Researcher: The target is a UBA domain-containing protein from Endopterygota: MAATSSSVPKISNNVNATITNTQNILPSDKFSEADIREITALGFSREQVIFELRRFNGDKTQATAALFAKSLTF

The starting design is an antibody Fv: VH: EVKLEESGAELVRPGASVTLSCAASGYTYTVNIIHWVKQPPVGGLEWIGTLDPDDGERAYNQNFKGRATLTADKSSSTAYMELRSLTSEDSAVYYCTRLSLKQEGLRFYVENQYWGQGTSVTVSS VL: DIQMTQSPSSLSASLGGKVTITCQSSQDISDRLGWYQHKPGKGPRLLIHYASNLLPDIPSRFSGSGSGRDYSFSISNLEPEDTATYYCLQHYRSPPTFGAGTKLELK

The predicted pose of the binder on its target:
Amino acid sequence: MAATSSSVPKISNNVNATITNTQNILPSDKFSEADIREITALGFSREQVIFELRRFNGDKTQATAALFAKSLTF
Amino acid sequence: EVKLEESGAELVRPGASVTLSCAASGYTYTVNIIHWVKQPPVGGLEWIGTLDPDDGERAYNQNFKGRATLTADKSSSTAYMELRSLTSEDSAVYYCTRLSLKQEGLRFYVENQYWGQGTSVTVSS
Amino acid sequence: DIQMTQSPSSLSASLGGKVTITCQSSQDISDRLGWYQHKPGKGPRLLIHYASNLLPDIPSRFSGSGSGRDYSFSISNLEPEDTATYYCLQHYRSPPTFGAGTKLELK
Repeated sequence: MAATSSSVPKISNNVNATITNTQNILPSDKFSEADIREITALGFSREQVIFELRRFNGDKTQATAALFAKSLTF
Repeated sequence: EVKLEESGAELVRPGASVTLSCAASGYTYTVNIIHWVKQPPVGGLEWIGTLDPDDGERAYNQNFKGRATLTADKSSSTAYMELRSLTSEDSAVYYCTRLSLKQEGLRFYVENQYWGQGTSVTVSS
Repeated sequence: DIQMTQSPSSLSASLGGKVTITCQSSQDISDRLGWYQHKPGKGPRLLIHYASNLLPDIPSRFSGSGSGRDYSFSISNLEPEDTATYYCLQHYRSPPTFGAGTKLELK
């Protein structure tokens, strides 16, 4: 239903298409602000969380596993 | 059972290159991050570098930057380290290592860290 | 780079006894410290992560403590299989760095 057209600005940066924007959720993302908040509550930055959630197509378990793996040893 | 099998011992001449392999088998729940560590005949352990084959990120100890290249073949679950311009100071045992994580609730913690058996490299003039 | 000063370089101890090994980091590492056991012909074995957390299947006679820059590792009720070289490792900042190691011999 398009009757409630979103007033949320679309975030697009064609000049930096190969550089991931890790500050904002993109239209193609398969996760929400709530998903981000759940993982940042575990002690990770928003940027880290968005990067991993995007890499794993919104899979919170895999994203969180990667975050812990990178922080625990080496 | 998770296992890391490293390639066999190498005897090479100064100035040559060597490529070491580290093949993973068994189940792991973790990301595929691989670390390489050097053990010289005298002295302690030294980190060489880290490869995350899923996002292509690599980090190298500056002592090895420019001489070491870390790669991986996901289809065979094998990581490789090429070390170039070898000198006698590169004679050492080289290890690969990976984490295994365990999930409890929303958190992960280290269940184990698996290490290969080591590859001996001898650089002989 | 963060330097890890490990003491002592070697120890000799009796079966059933207790030993303590220390590591001091050149800066605060916020408990990002592991303790490893290394025996000849094998890869290292992680015993303790995050300064004090024993990995599963590691006997409780191994322990770690400390904070900030000063960390300790102890083995009680020493057994013959404890003969090994032990290392601390910081993973607070890249490059991760190891202590010089402590060789433990049982008499």

Where do they meet?

Modeller: Mainly along the target's last helix and the tail after it, Leu72, Thr73 and Phe74. Phe74 sits between the antibody's heavy and light domains, while Arg55 and Lys70 face acidic residues in CDR-H2. H: and L: mark the antibody chains, target residues have no prefix, and numbering is sequential along each chain. Structures and outcomes alike come from computer prediction, with nothing measured at the bench. Each round is compared with the template, the best design so far.

Researcher: What happens with H:D52S and H:L106F together?

Modeller: Computed binding goes down. H:Asp52 forms salt bridges with Arg55 and Lys70, and H:Leu106 rests against Glu38 and Leu42. Serine gives up the charge and phenylalanine adds bulk, so either could be responsible. The variant cannot be placed reliably, leaving its contacts unknown.

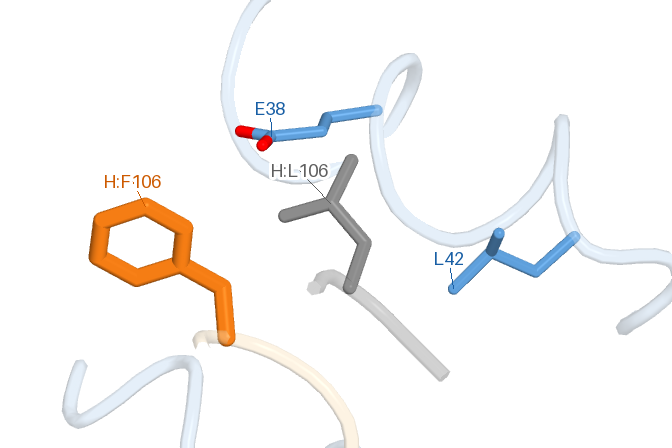
H:L106F near Glu38 and Leu42, with the old side chain gray, the new one orange and target residues blue. The close-ups each come from a single predicted structure, whose polar contacts are dashed; the description keeps to bonds found in a majority of the models.

Researcher: And H:L101I, in CDR-H3?

Modeller: That is a predicted loss. H:Leu101 lies against Ala69 on the helix. Isoleucine is just as hydrophobic but branches nearer the backbone, which may fit this spot less well, though its placement is too uncertain to confirm that.

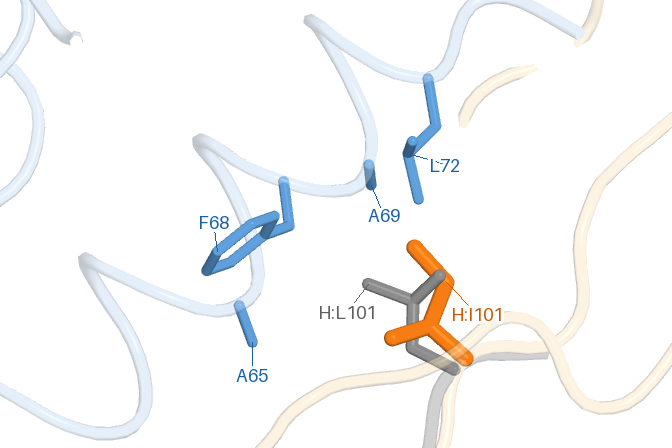
H:L101I with Ala65, Phe68, Ala69 and Leu72.

Researcher: What about H:L106R with H:F108I?

Modeller: The modelled interface deteriorates, and no dependable arrangement emerges. H:Phe108 covers Thr64, Ala65 and Phe68, a patch that isoleucine would probably cover less fully. Arginine at H:106 could in principle pair with Glu38, but it also brings charge beside Leu42. The two effects cannot be separated.

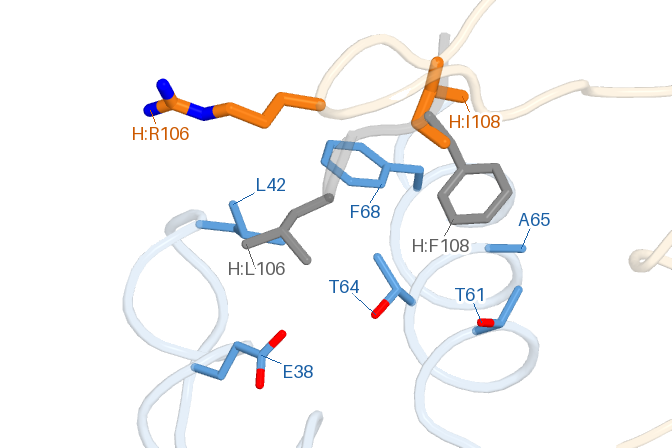
H:L106R and H:F108I with Glu38, Leu42, Thr61, Thr64, Ala65 and Phe68.

Researcher: How does H:T97L fare?

Modeller: It is expected to be a weaker binder. H:Thr97, at the base of CDR-H3, lines the pocket around Phe74. A larger leucine may crowd the ring, but that is an inference, since the variant's position is unresolved.

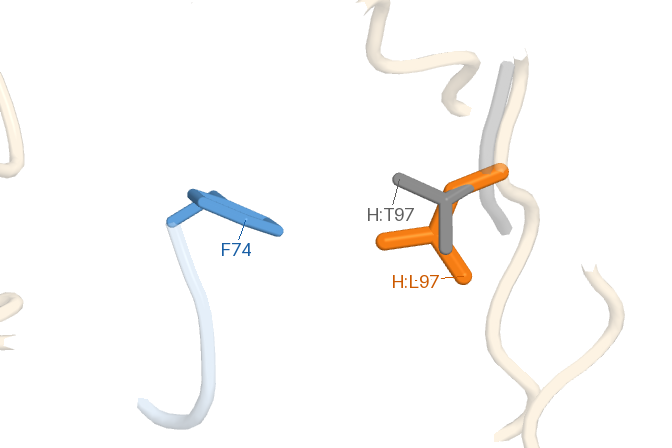
H:T97L beside Phe74.

Researcher: Next are H:D52E and H:P53I, both in CDR-H2.

Modeller: Predicted binding is improved, and this pair becomes the template. The contacts do not explain why: H:Glu52 only grazes Arg55 and Lys70, where aspartate made salt bridges, and neither proline nor isoleucine at H:53 keeps steady contact with the target. Replacing proline might let the loop settle differently, but neither substitution can be credited alone.

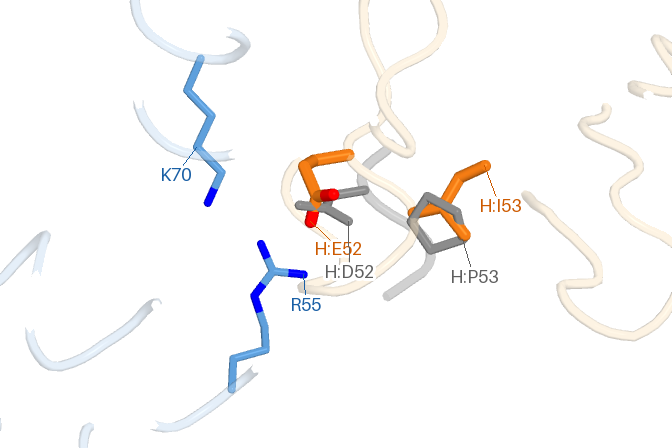
H:D52E and H:P53I with Arg55 and Lys70.

Researcher: What do H:I33V and L:Y50R do?

Modeller: They bring a predicted loss. In the template, H:Ile33 in CDR-H1 meets Ala69 and Lys70, and L:Tyr50 in CDR-L2 leans on Leu72. Valine shortens one nonpolar contact and arginine replaces an aromatic face with a charged group. Either might hurt, and there is no trustworthy structure to decide between them.

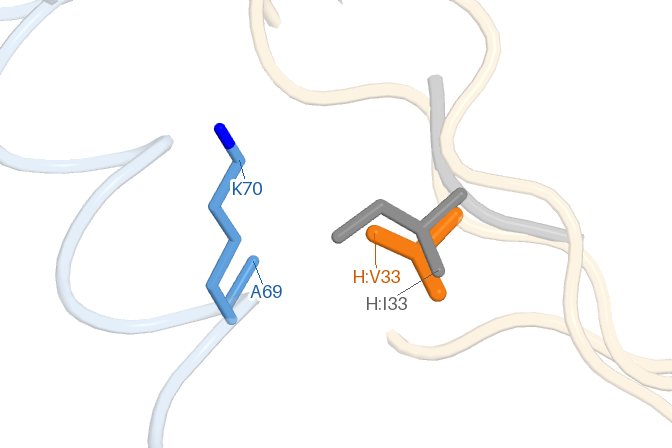
H:I33V beside Ala69 and Lys70.

Researcher: And H:Q103Y?

Modeller: Predicted binding is reduced. H:Gln103 in CDR-H3 only brushes Thr61, so there is little contact to lose. With the tyrosine variant's placement uncertain, the contacts offer no explanation.

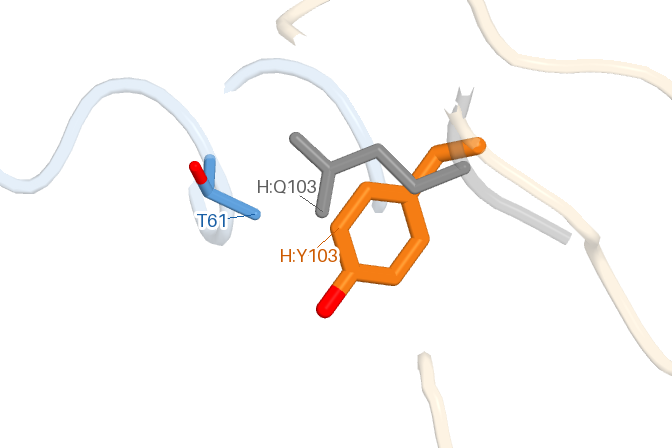
H:Q103Y near Thr61.

Researcher: What comes of H:F108P?

Modeller: Computed binding goes down, with no clear docking position. Proline removes the ring lying over Thr64, Ala65 and Phe68, and it also restricts the loop's backbone. Both are plausible costs.

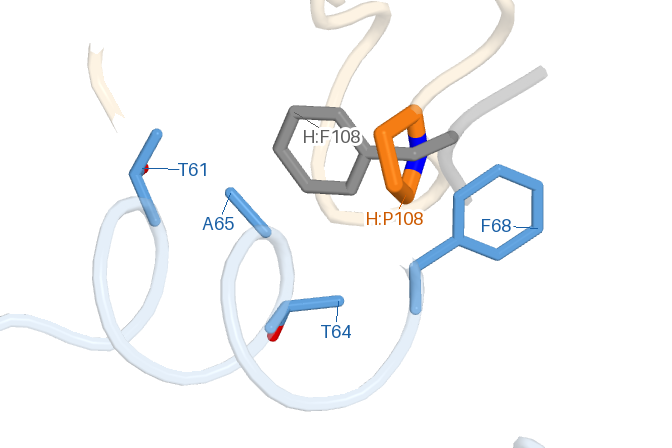
H:F108P with Thr61, Thr64, Ala65 and Phe68.

Researcher: What about H:E52W?

Modeller: The modelled interface deteriorates. Tryptophan lies against Lys70, which glutamate only skimmed, and L:His91 gains a hydrogen bond to the Leu72 backbone and contact with Phe74. Added contact is evidently not enough. Losing a negative charge near Arg55 and Lys70 may outweigh it, which would also fit the earlier round containing serine here.

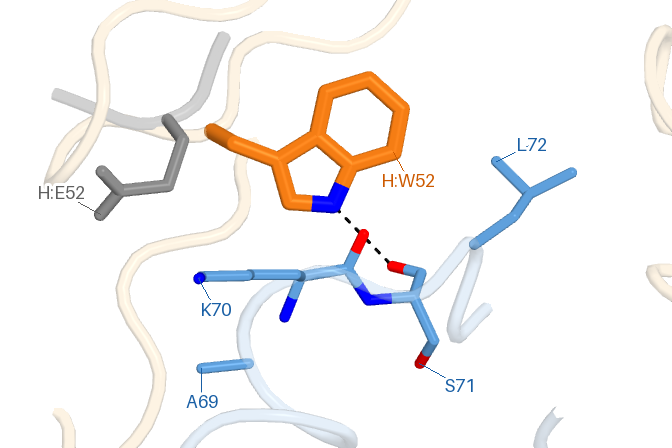
H:E52W with Ala69, Lys70, Ser71 and Leu72.

Researcher: Now H:L99Y, H:L106M and H:F108L together.

Modeller: That is a large predicted loss. The template's H:Leu99 touches Leu72, H:Leu106 meets Glu38 and Leu42, and H:Phe108 covers the helix. The replacements are all largely hydrophobic but differently shaped, suggesting that fit matters beyond greasiness. The complex is too uncertain to interpret, and no single substitution can be blamed.

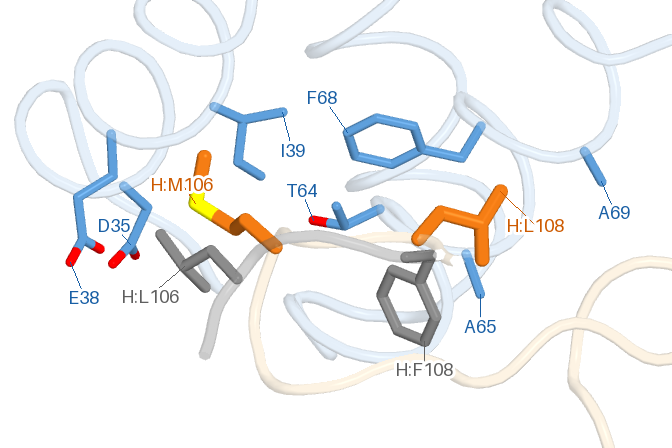
H:L106M and H:F108L with Asp35, Glu38, Ile39, Thr64, Ala65, Phe68 and Ala69.

Researcher: How does H:T30G, in CDR-H1, turn out?

Modeller: Computed binding goes up, so it joins the template. Threonine has no steady target contact, whereas glycine comes lightly against Phe56, Gln62, Ala65 and Ala66, although H:Val31 loses touch with Ala69. Having no side chain probably lets the backbone approach the helix more closely.

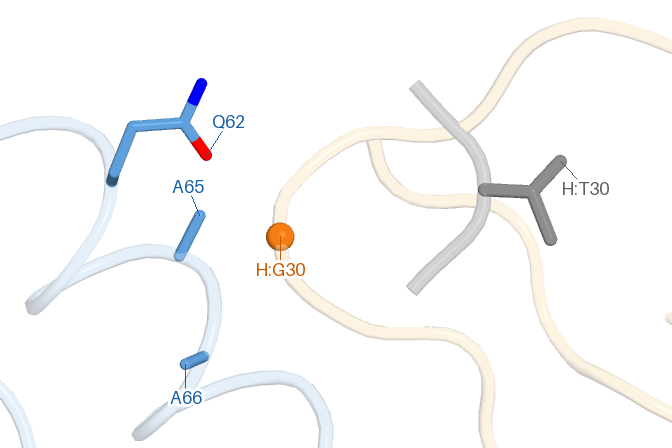
H:T30G with Gln62, Ala65 and Ala66.

Researcher: And H:Q113E, at the end of CDR-H3?

Modeller: Predicted binding is essentially unchanged, and the template stays. Glutamine grazes Phe74, while glutamate grazes both Thr73 and Phe74. Elsewhere, H:Asp55 loses its salt bridge with Lys70. The added charge brings no evident net benefit.

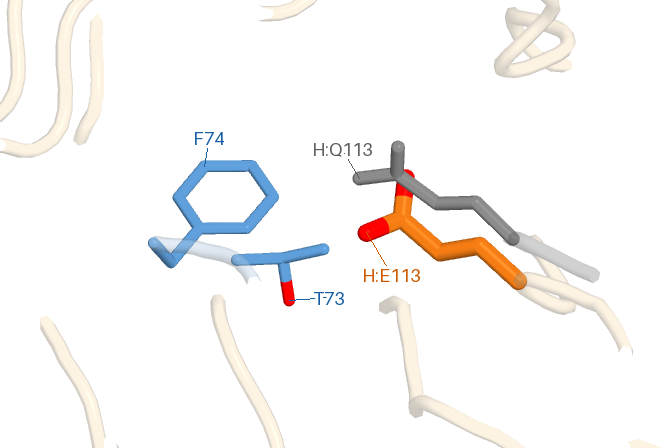
H:Q113E beside Thr73 and Phe74.

Researcher: What if H:Q113E comes with H:R58K and H:V110A?

Modeller: The modelled interface improves, and all three are carried forward. H:Glu113 now hydrogen-bonds to Thr73. H:Ala110 has only slight contact with Leu72, where valine sat against it, and L:His91 gains contact with Leu72 and hydrogen bonds to the Ser71 and Leu72 backbone. The H:Asp55 bridge to Lys70 is again lost, and H:58 has no steady target contact with either side chain. The smaller alanine may let the tail settle toward the light chain, but the gain belongs to the combination.

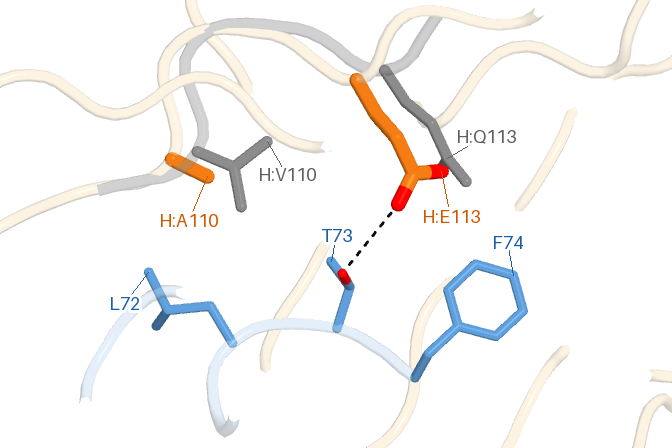
H:V110A and H:Q113E with Leu72, Thr73 and Phe74.

Researcher: What happens with H:D55S, H:L99P and L:H91F?

Modeller: Predicted binding is sharply reduced, and the binder shifts on the target. H:Ser55 only brushes Asn14 and Arg55, in place of a salt bridge with Arg55. H:Pro99 just skims Thr73, where leucine met Leu72 and Thr73. L:Phe91 keeps contact with Leu72 but loses Thr73 and Phe74, and its ring cannot make histidine's hydrogen bonds. The template's backbone hydrogen bond from H:Gly30 to Gln62 also goes. New contacts, H:Glu57 with Ile11 and L:His49 with Leu72, do not compensate. Any of the three substitutions could contribute.

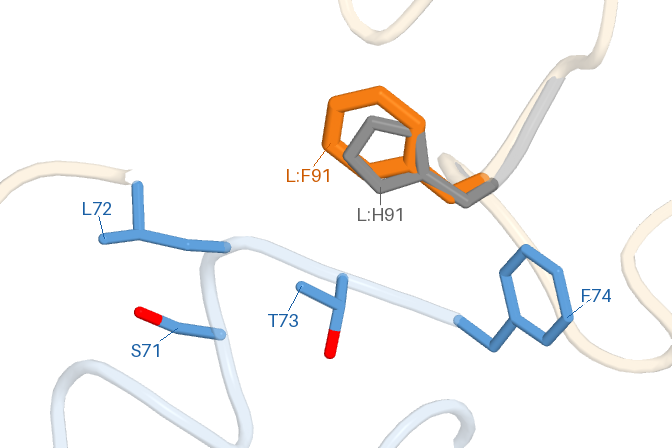
L:H91F with Ser71, Leu72, Thr73 and Phe74.

Researcher: And H:F108N?

Modeller: It is expected to be a much weaker binder. Asparagine still reaches Ala65 and Phe68 but loses Thr64. H:Arg107 leaves Phe68, and the hydrogen bonds from H:Gly30 to Gln62 and H:Glu113 to Thr73 disappear. H:His35 gains Thr73, H:Leu101 gains Phe68 and H:Gln103 bonds to the Thr61 backbone, without making up the difference. A small polar group seems a poor cover for this largely nonpolar patch, consistent with the predicted loss in every round that replaces the ring.

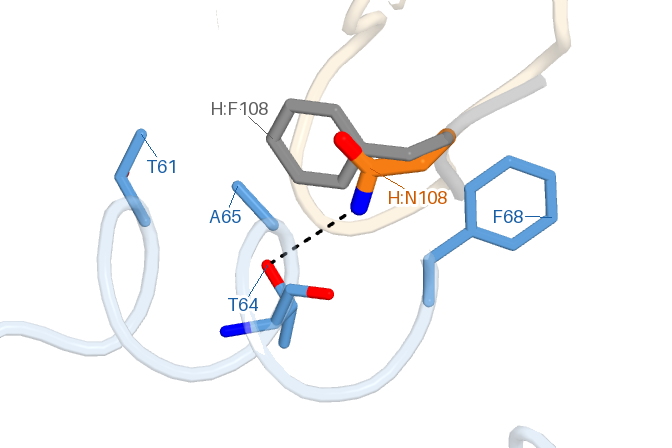
H:F108N with Thr61, Thr64, Ala65 and Phe68.

Researcher: Which design is best overall?

Modeller: The one carrying H:T30G, H:D52E, H:P53I, H:R58K, H:V110A and H:Q113E: VH: EVKLEESGAELVRPGASVTLSCAASGYTYGVNIIHWVKQPPVGGLEWIGTLEIDDGEKAYNQNFKGRATLTADKSSSTAYMELRSLTSEDSAVYYCTRLSLKQEGLRFYAENEYWGQGTSVTVSS VL: DIQMTQSPSSLSASLGGKVTITCQSSQDISDRLGWYQHKPGKGPRLLIHYASNLLPDIPSRFSGSGSGRDYSFSISNLEPEDTATYYCLQHYRSPPTFGAGTKLELK

Its predicted binding is far better than the starting design's, though confidence in the modelled interface is only moderate.

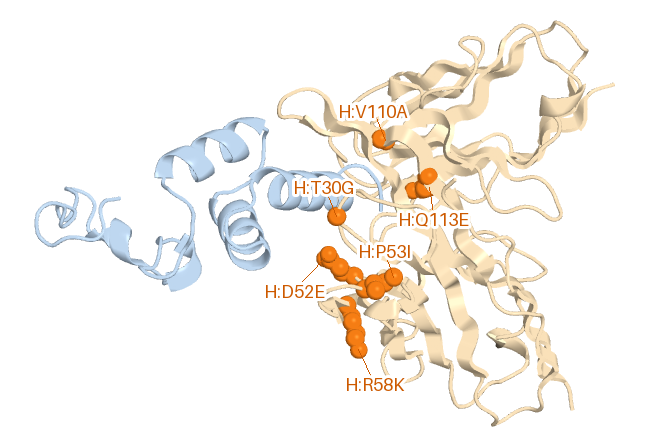
The whole final complex, with the target pale blue, the binder pale orange and side chains that differ from the start as orange spheres.

Researcher: So what does this target want from a binder?

Modeller: The predictions favor a snug pocket for Phe74, lined by H:His35, H:Val37, H:Trp47, H:Thr97, H:Trp115, L:Leu89, L:Pro96 and L:Phe98. Along the tail, they favor nonpolar contact from H:Leu99 and hydrogen bonds from L:His91 and H:Glu113, with a small H:Ala110 as part of that combination.

On the helix, they favor an aromatic ring at H:108, leucine at H:101 and glycine at H:30, supported by nonpolar H:Val31 and H:Ile33, with H:Leu106 against neighboring Glu38. The basic patch appears to suit acids: in the final model, H:Glu52 and H:Asp55 pair with Arg55, and H:Glu57 with Lys70.

They argue against replacing H:Phe108 with a smaller or polar residue, removing the charge at H:52, adding bulk at H:97 or H:103, and assuming that one hydrophobic side chain can stand in for another.